The target was methionyl-tRNA synthetase from the Parcubacteria group, possibly a single domain of it: MNIEEFQKVELRVAEVREAYRVEGSDKLIRLVLGLGEAGERQVVAGIGKAYAPEHLVGMEIVIVANLEPRELMGLQSQGMLLAR

The starting binder was a nanobody (VHH): QVQLVESGGGLVQAGGSLRLSCAASGNNSSLYYVGWYRQTPGSQRELVATILIVKGSSAGNTNYVDSVKGRFTISGDNAKNTVYLQMSSLKPEDTAVYYCNLISFDEDDNIAFLYWGQGTQVTVSS

Computed backbone of the complex, before any changes:
């Protein structure tokens, strides 16, 4: 589902299991997220100027979960991080 | 910085009408999602209605919970950065503090932002 097609935004709590800076970007971070029974999911988000990857691991975050995958700098991302 | 201000609440007799406004200052997004919620003391906030706003397009998708369908209408005025909840055929059980929220989307950074208003009281008397 694309954002323009939303009838309802679905938010999910996720745990950051891994986080890496994206090579060639000064702000993108690649997040590997745990969603409990739903397994794992990768989200790429432009939060690297505010956060270091090592400080993100173990955090609980919220994502917009009902989006089709998209590609950012060659990486698959499924969802959007909800910024605080 | 987006700020949301609700207005239009008050005291009204059962069967009456009110229009709530959610004014969003500082919202420069061309695509955003607004929801109205309500809350009574001791309970969690309950979703009432949502609208997806796409500036430069016709009216966005709307959604309502069953208990308000046919009585409440959500709409947006893009020129005023304001979303409305028109409430009709009000019942005492509609008494609550009504809140709006806004989710804006930054597709370049692939992040979203969530903002809440402070709420407006709606009281429906018998």
């Amino acid at each position: 589902m694309n954002i323009e097609e939303f009838q309802k935004v679905e938010l999910r709590v996720a745990e950051v299991r891994e986080a890496y800076r994206v090579e060639g970007s000064d702000k993108l971070i690649r997040l590997v997220l745990g969603l409990g029974e739903a397994g794992e999911r990768q989200v790429v988000a432009g939060i690297g100027k505010a956060y270091a990857p090592e400080h993100l691991v173990g955090m609980e975050i919220v994502i917009v979960a009902n989006l089709e995958p998209r590609e950012l700098m060659g990486l698959q991302s499924q969802g959007m991080l909800l910024a605080r | 910085q987006v700020q949301l201000v609700e207005s239009g609440g008050g005291l009204v007799q059962a069967g009456g009408s009110l229009r709530l406004s959610c004014a969003a200052s500082g919202n420069n997004s061309s695509l955003y999602y607004v929801g109205w919620y309500r809350q009574t003391p001791g309970s969690q906030r309950e979703l009432v209605a949502t609208i997806l706003i796409v500036k430069g397009s016709s009216a966005g998708n709307t959604n309502y919970v069953d208990s308000v369908k046919g009585r409440f209408t959500i709409s947006g005025d893009n020129a005023k950065n304001t979303v409305y909840l028109q409430m009709s055929s009000l019942k005492p059980e509609d008494t609550a503090v009504y809140y709006c929220n806004l989710i804006s989307f930054d597709e370049d950074d692939n992040i979203a932002f969530l903002y809440w208003g402070q709420g407006t009281q709606v009281t429906v008397s018998s």

Residues are numbered sequentially along each chain, without an antibody numbering scheme. Nothing was measured in a lab: every structure and outcome here was computed.

The site had two main parts. The target's N-terminal stretch, I3 to V9, met binder residues L31 and Y33 in CDR1, T50 and L52 in CDR2, and N61 in the framework. The target's strands around V44 to G46 and M80 to A83 received CDR3, where binder D109 and A112 made backbone hydrogen bonds. Binder F105 linked both parts, and the target's basic K27, R70 and R84 lay nearby.

## Trial 1

Y33K, F105Y and D109K together caused a large decrease in predicted affinity. The variant could not be placed reliably, so only the old contacts offered clues. Binder Y33 had rested against target K8 and V9, and D109 had formed a salt bridge with target K27. Both new lysines may therefore have faced repulsion from the target's own.

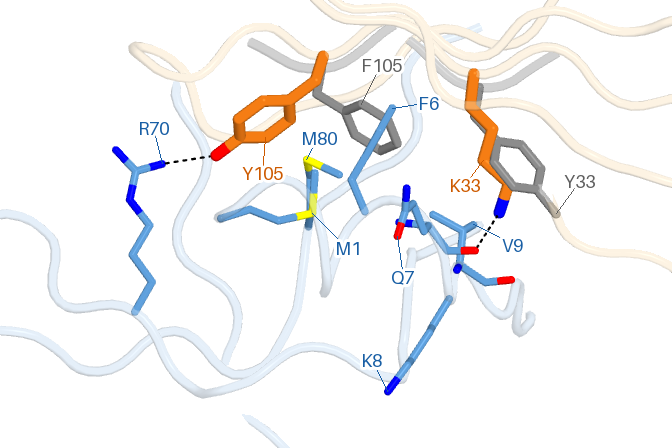
F105Y and Y33K near target F6, K8, V9 and M80, with old side chains gray, new ones orange and target residues blue. Throughout, dashed lines are the polar contacts of just the one model drawn; the text goes by what most predictions agree on, which may be fewer bonds.

## Trial 2

With L52A, F105Y and L114K, predicted binding was greatly reduced, and the pose was again uncertain. Binder L52 had covered target I3 and E4, F105 had nestled among I3, F6 and M80, and L114 had touched L82. Shrinking the first, adding a hydroxyl to the second and charging the third could each have disturbed a largely nonpolar contact.

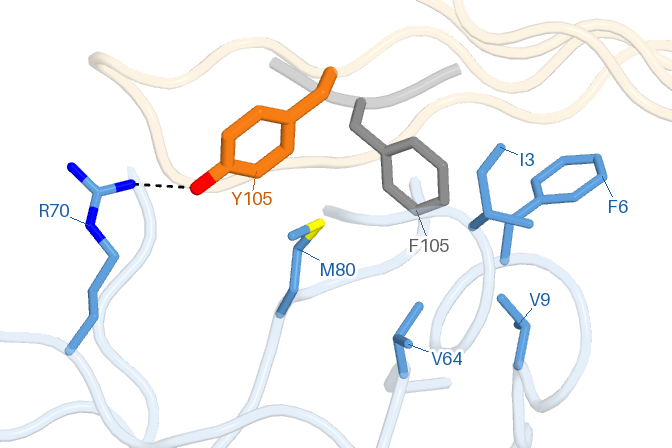
F105Y beside target I3, F6 and M80.

## Trial 3

Y33E and L114T sharply decreased predicted affinity, leaving no dependable model of the complex. Glutamate might seem a good partner for target K8, but it removed the CDR1 ring that lay against K8 and V9. Threonine offered target L82 less surface than leucine had. Either loss could have been responsible.

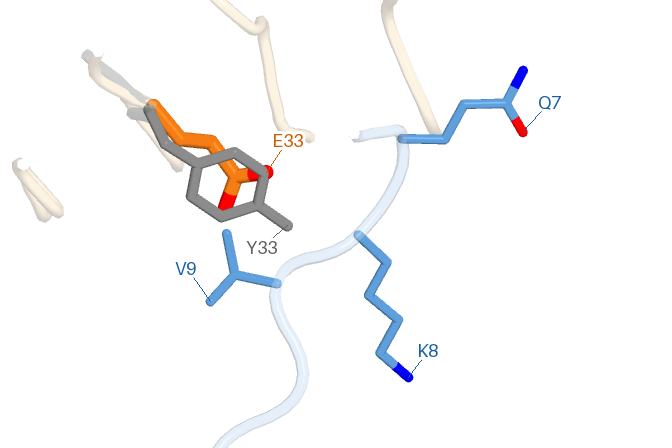
Y33E laid onto the earlier design's pose, near target Q7, K8 and V9.

## Trial 4

The neighboring CDR3 mutations I111T and A112N reduced predicted binding by a wide margin, and no credible pose emerged. Binder I111 had leaned on target A45, while A112 paired its backbone with target L81 and A83. Polar side chains plausibly suited this hydrophobic surface poorly.

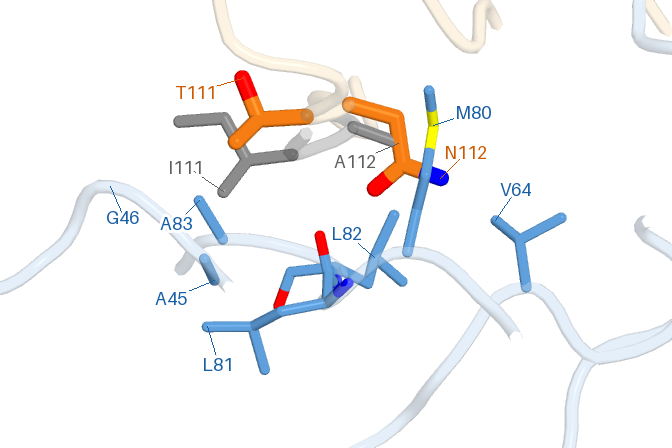
A112N and I111T laid onto the earlier design's pose, near target A45 and M80 to A83.

## Trial 5

After D106N, N110M and F113H, predicted binding was essentially unchanged, and the mutations were not kept. Binder N110 had hydrogen-bonded to target S77 and the backbones of V44 and G79, whereas methionine lay against R70 and L72. Binder N106 made no lasting contact, and H113 only grazed target L82 and A83. A new salt bridge from binder E107 to target R70 may have helped offset the losses.

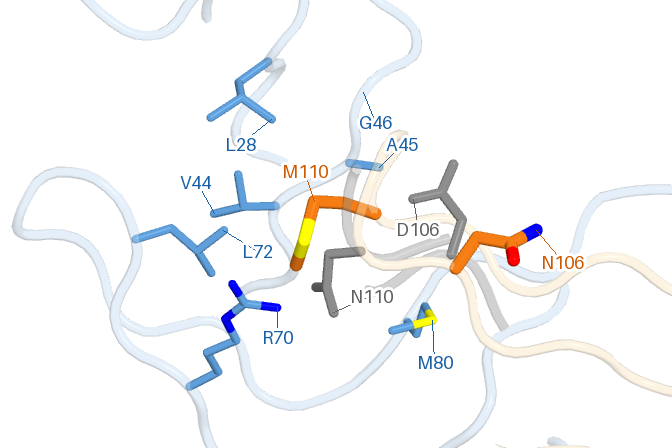
N110M and D106N near target V44, R70, L72 and M80.

## Trial 6

L52F, D109Y and A112P brought a steep decrease in predicted affinity, with no trustworthy placement. Proline has no backbone NH, so binder position 112 could not have kept its full pairing with target L81 and A83. The variant also gave up the charge opposite target K27 and enlarged CDR2 position 52, so the cause remained open.

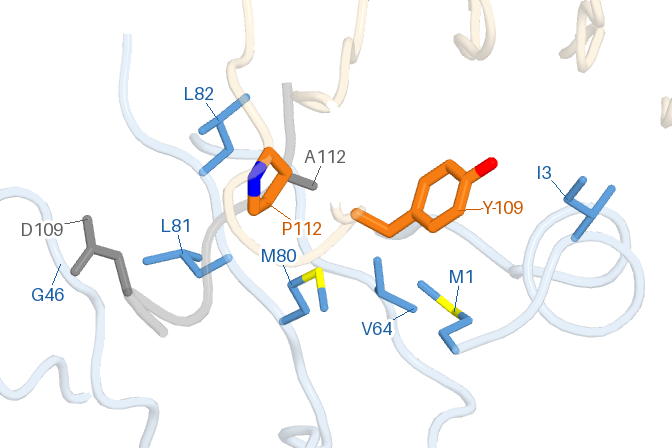
A112P and D109Y near target G46, M80, L81 and L82.

## Trial 7

Combining L52K, F105Y and D109I greatly reduced predicted binding and left the pose unresolved. Isoleucine could not replace the salt bridge to target K27, and tyrosine again brought a hydroxyl toward target F6 and M80. The recurrence of F105Y in large decreases made it suspect, although it had always come with other mutations.

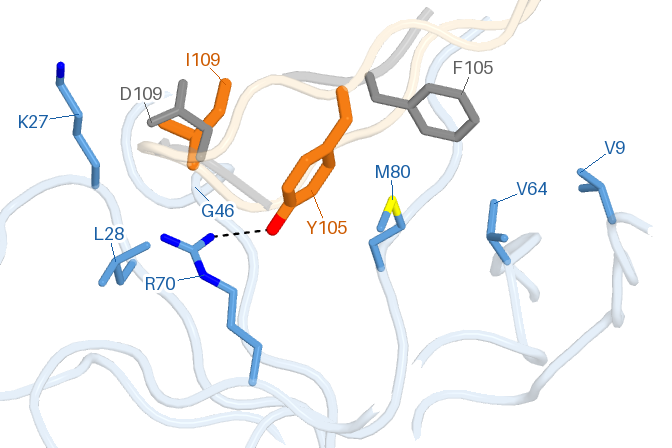
D109I and F105Y near target K27, G46 and M80.

## Trial 8

With D108Y and L114F in CDR3, predicted affinity decreased. Binder Y108 only brushed target L72, as the aspartate had, and F114 kept the contact with target L82. Binder Y33 and I111 even gained contacts, so the contacts did not explain the result.

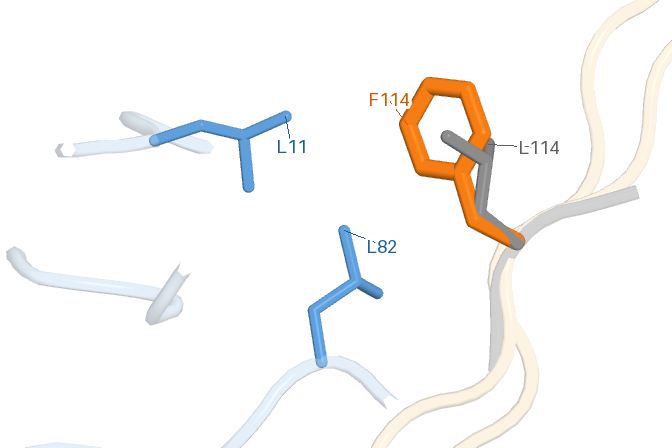
L114F beside target L11 and L82.

## Trial 9

Y33W and A112I reduced predicted binding. Binder I112 kept its backbone bonds and reached target V64, M80 and L82. W33 left target K8 and moved its hydrogen bond from the backbone of V9 to that of F6. Meanwhile binder L31 lost target I3, and L52 lost E4. The larger side chains may have gained local contact by shifting the rest of the interface.

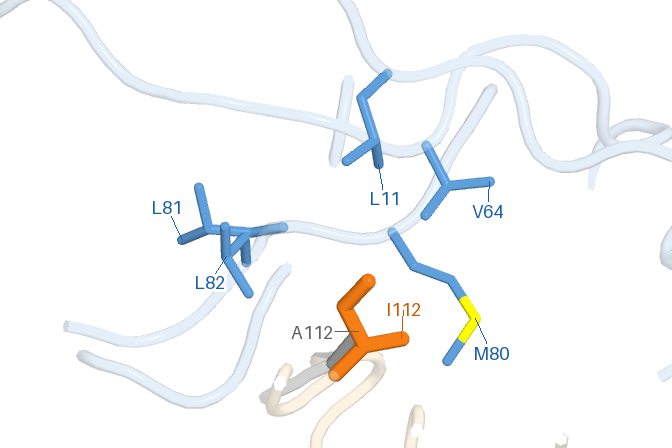
A112I among target V64, M80, L81 and L82.

## Trial 10

A112Y and L114W led to a large decrease in predicted affinity, and the binder could not be positioned with confidence. Both put bulky rings where smaller CDR3 residues had followed the target strand from L81 to A83. Crowding that pried the backbones apart was one possible cause.

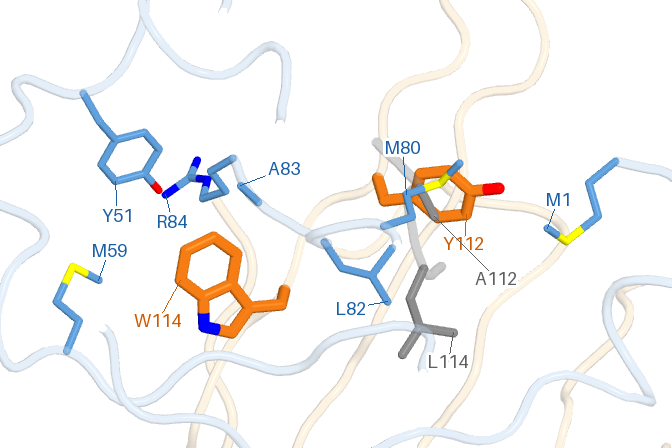
A112Y and L114W near target M80, L82, A83 and R84.

## Trial 11

When L52K was paired with F113Y, predicted binding was reduced. Binder Y113 sat against target A83 just as phenylalanine had. K52, however, gave up target I3 and E4 and only skimmed F6, forming no salt bridge with the nearby glutamates. Binder Y33 also lost its hydrogen bond to target V9. This pointed toward the lysine, without isolating it.

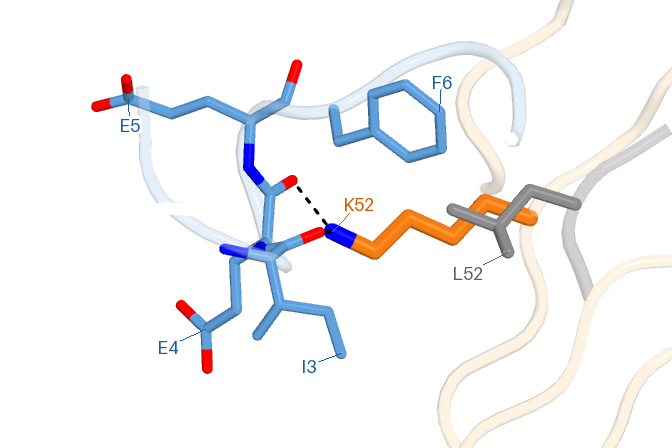
L52K beside target I3, E4, E5 and F6.

## Trial 12

L31V and I111V increased predicted affinity. In CDR1, V31 kept target I3 and added E4. In CDR3, V111 touched target A83 in place of A45. Binder T50 lost its hydrogen bond to target Q7. Slightly smaller, still nonpolar side chains may have let the surfaces settle together, though their separate effects were unknown. Both mutations were carried forward in the best design so far.

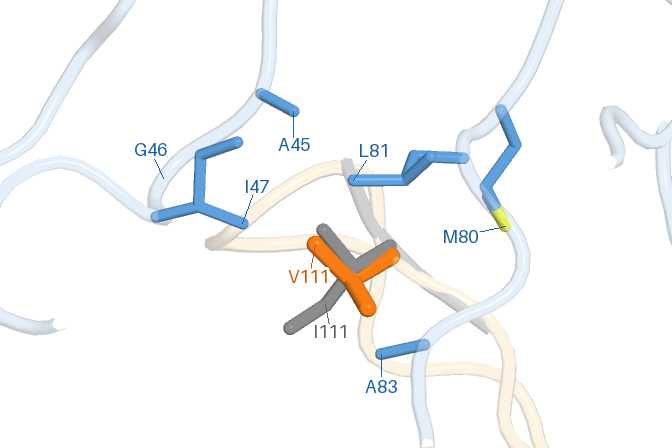
I111V near target A45, G46 and A83.

## Trial 13

Adding V31K and A112W greatly reduced predicted binding, and no reliable complex was modelled. Binder V31 had touched target I3 and E4, while A112 already fitted against M80 and L82. Tryptophan probably needed more room than that spot offered, though a charge beside target I3 could also have contributed.

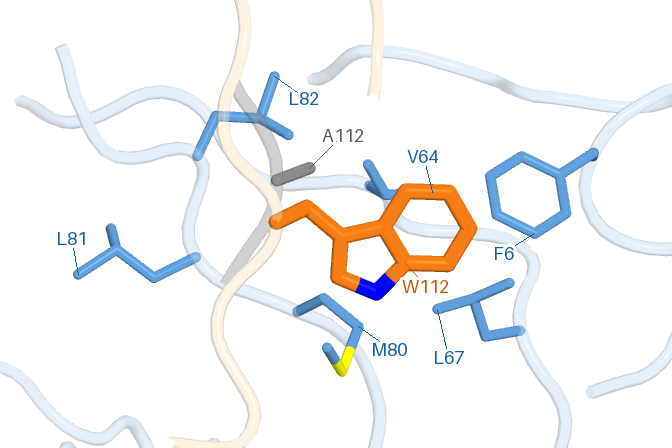
A112W near target V64, M80, L81 and L82.

## Trial 14

With D108E, F113Y and L114E, predicted binding was improved over the best design so far. Binder E114 retained contact with target L82 and added a backbone hydrogen bond to A83 and a salt bridge to R84. Glutamate can lay its methylene groups against a leucine while its tip reaches an arginine, making it the likeliest contributor, though it was not tested alone. Binder Y113 stayed on target A83, E108 lightly touched K27 and L72, and N110 gained a hydrogen bond to R70. All three mutations were kept.

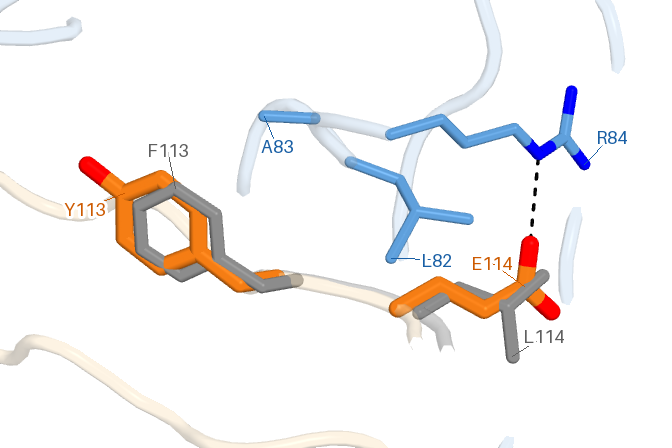
L114E and F113Y beside target L82, A83 and R84.

## Trial 15

Predicted affinity decreased with Y33R, S57Q and I103L. Binder R33 only grazed target F6, Q7 and V9, losing the tyrosine's close fit and hydrogen bond. Binder L103 moved against target V9 and Q57 brushed I3, but V31 lost I3 and N61 lost its bond to F6. A looser hold on the target's N-terminal stretch may have outweighed the gains.

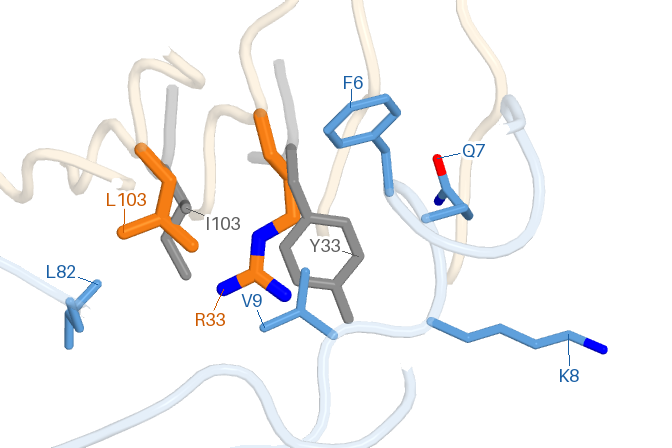
Y33R and I103L near target F6, Q7, K8 and V9.

## Trial 16

E107D and A112L sharply reduced predicted binding. Binder D107 traded contact with target I3 for a salt bridge to R70, and L112 reached target V64 and M80 with its backbone bonds intact. Yet binder V31 lost target I3, and Y33 lost K8 and its bond to V9. As with A112I, extra bulk in CDR3 may have displaced CDR1.

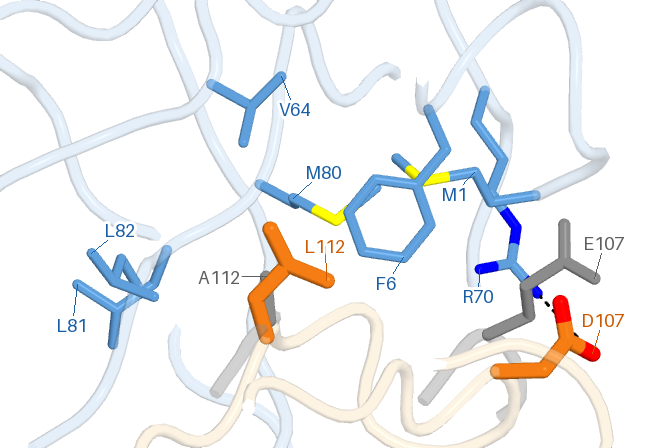
A112L and E107D near target V64, R70, M80 and L82.

## Trial 17

Y33R and E107L left predicted affinity about the same and were not adopted. This time binder R33 rested on target V9 and hydrogen-bonded to the backbone of Q7, and T50 also bonded to Q7. Binder L107 moved from target I3 to F6, keeping its backbone bond to R70. Arginine at position 33 was thus tolerable here, perhaps because new contacts compensated for lost ones.

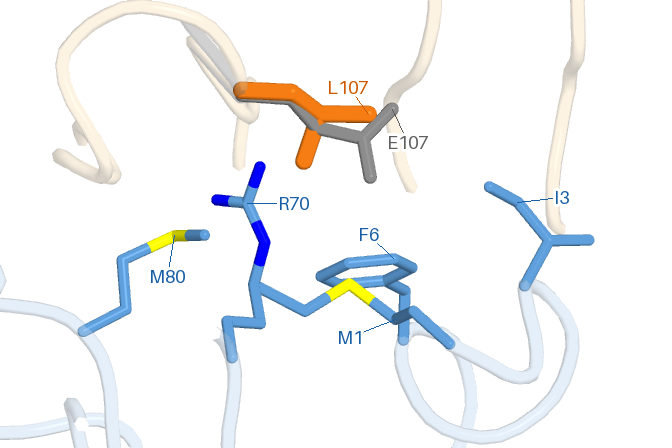
E107L near target I3, F6 and R70.

## The final design

The best design overall came from trial 14 and carried L31V, D108E, I111V, F113Y and L114E. Its predicted binding was greatly improved over the start, with moderate confidence in the modelled interface.

Its sequence was: QVQLVESGGGLVQAGGSLRLSCAASGNNSSVYYVGWYRQTPGSQRELVATILIVKGSSAGNTNYVDSVKGRFTISGDNAKNTVYLQMSSLKPEDTAVYYCNLISFDEEDNVAYEYWGQGTQVTVSS

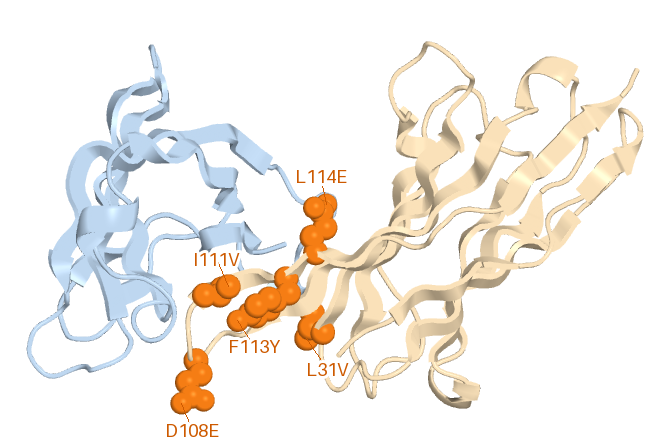
The whole final complex, with the target pale blue, the binder pale orange and side chains that differ from the start as orange spheres.

## What the target wants

Because mutations always came in groups, each preference was an inference. The predictions favored a CDR3 backbone paired with target L81 and A83, with alanine at binder position 112. Every replacement there, whether polar, bulky or proline, accompanied reduced predicted binding. They also favored acidic residues facing the basic rim: binder D109 at target K27 and binder E114 at target R84. Binder N110 supplied hydrogen bonds nearby, though methionine was tolerated in one combination.

Against the target's N-terminal stretch, the predictions favored nonpolar or aromatic binder residues: V31 at I3 and E4, L52 at E4 and F6, Y33 at K8 and V9, and F105 among I3, F6 and M80. Compact valine at binder position 111 and an aromatic ring at 113 completed the preferred pattern.

The changes to avoid, by these predictions, were enlarging binder position 112, removing the charge at 109, adding a hydroxyl at 105, and placing lysine at 31, 33, 52 or 114. Extra contacts at one position were no guarantee of higher predicted affinity, especially when the hold on the target's N-terminal stretch shifted.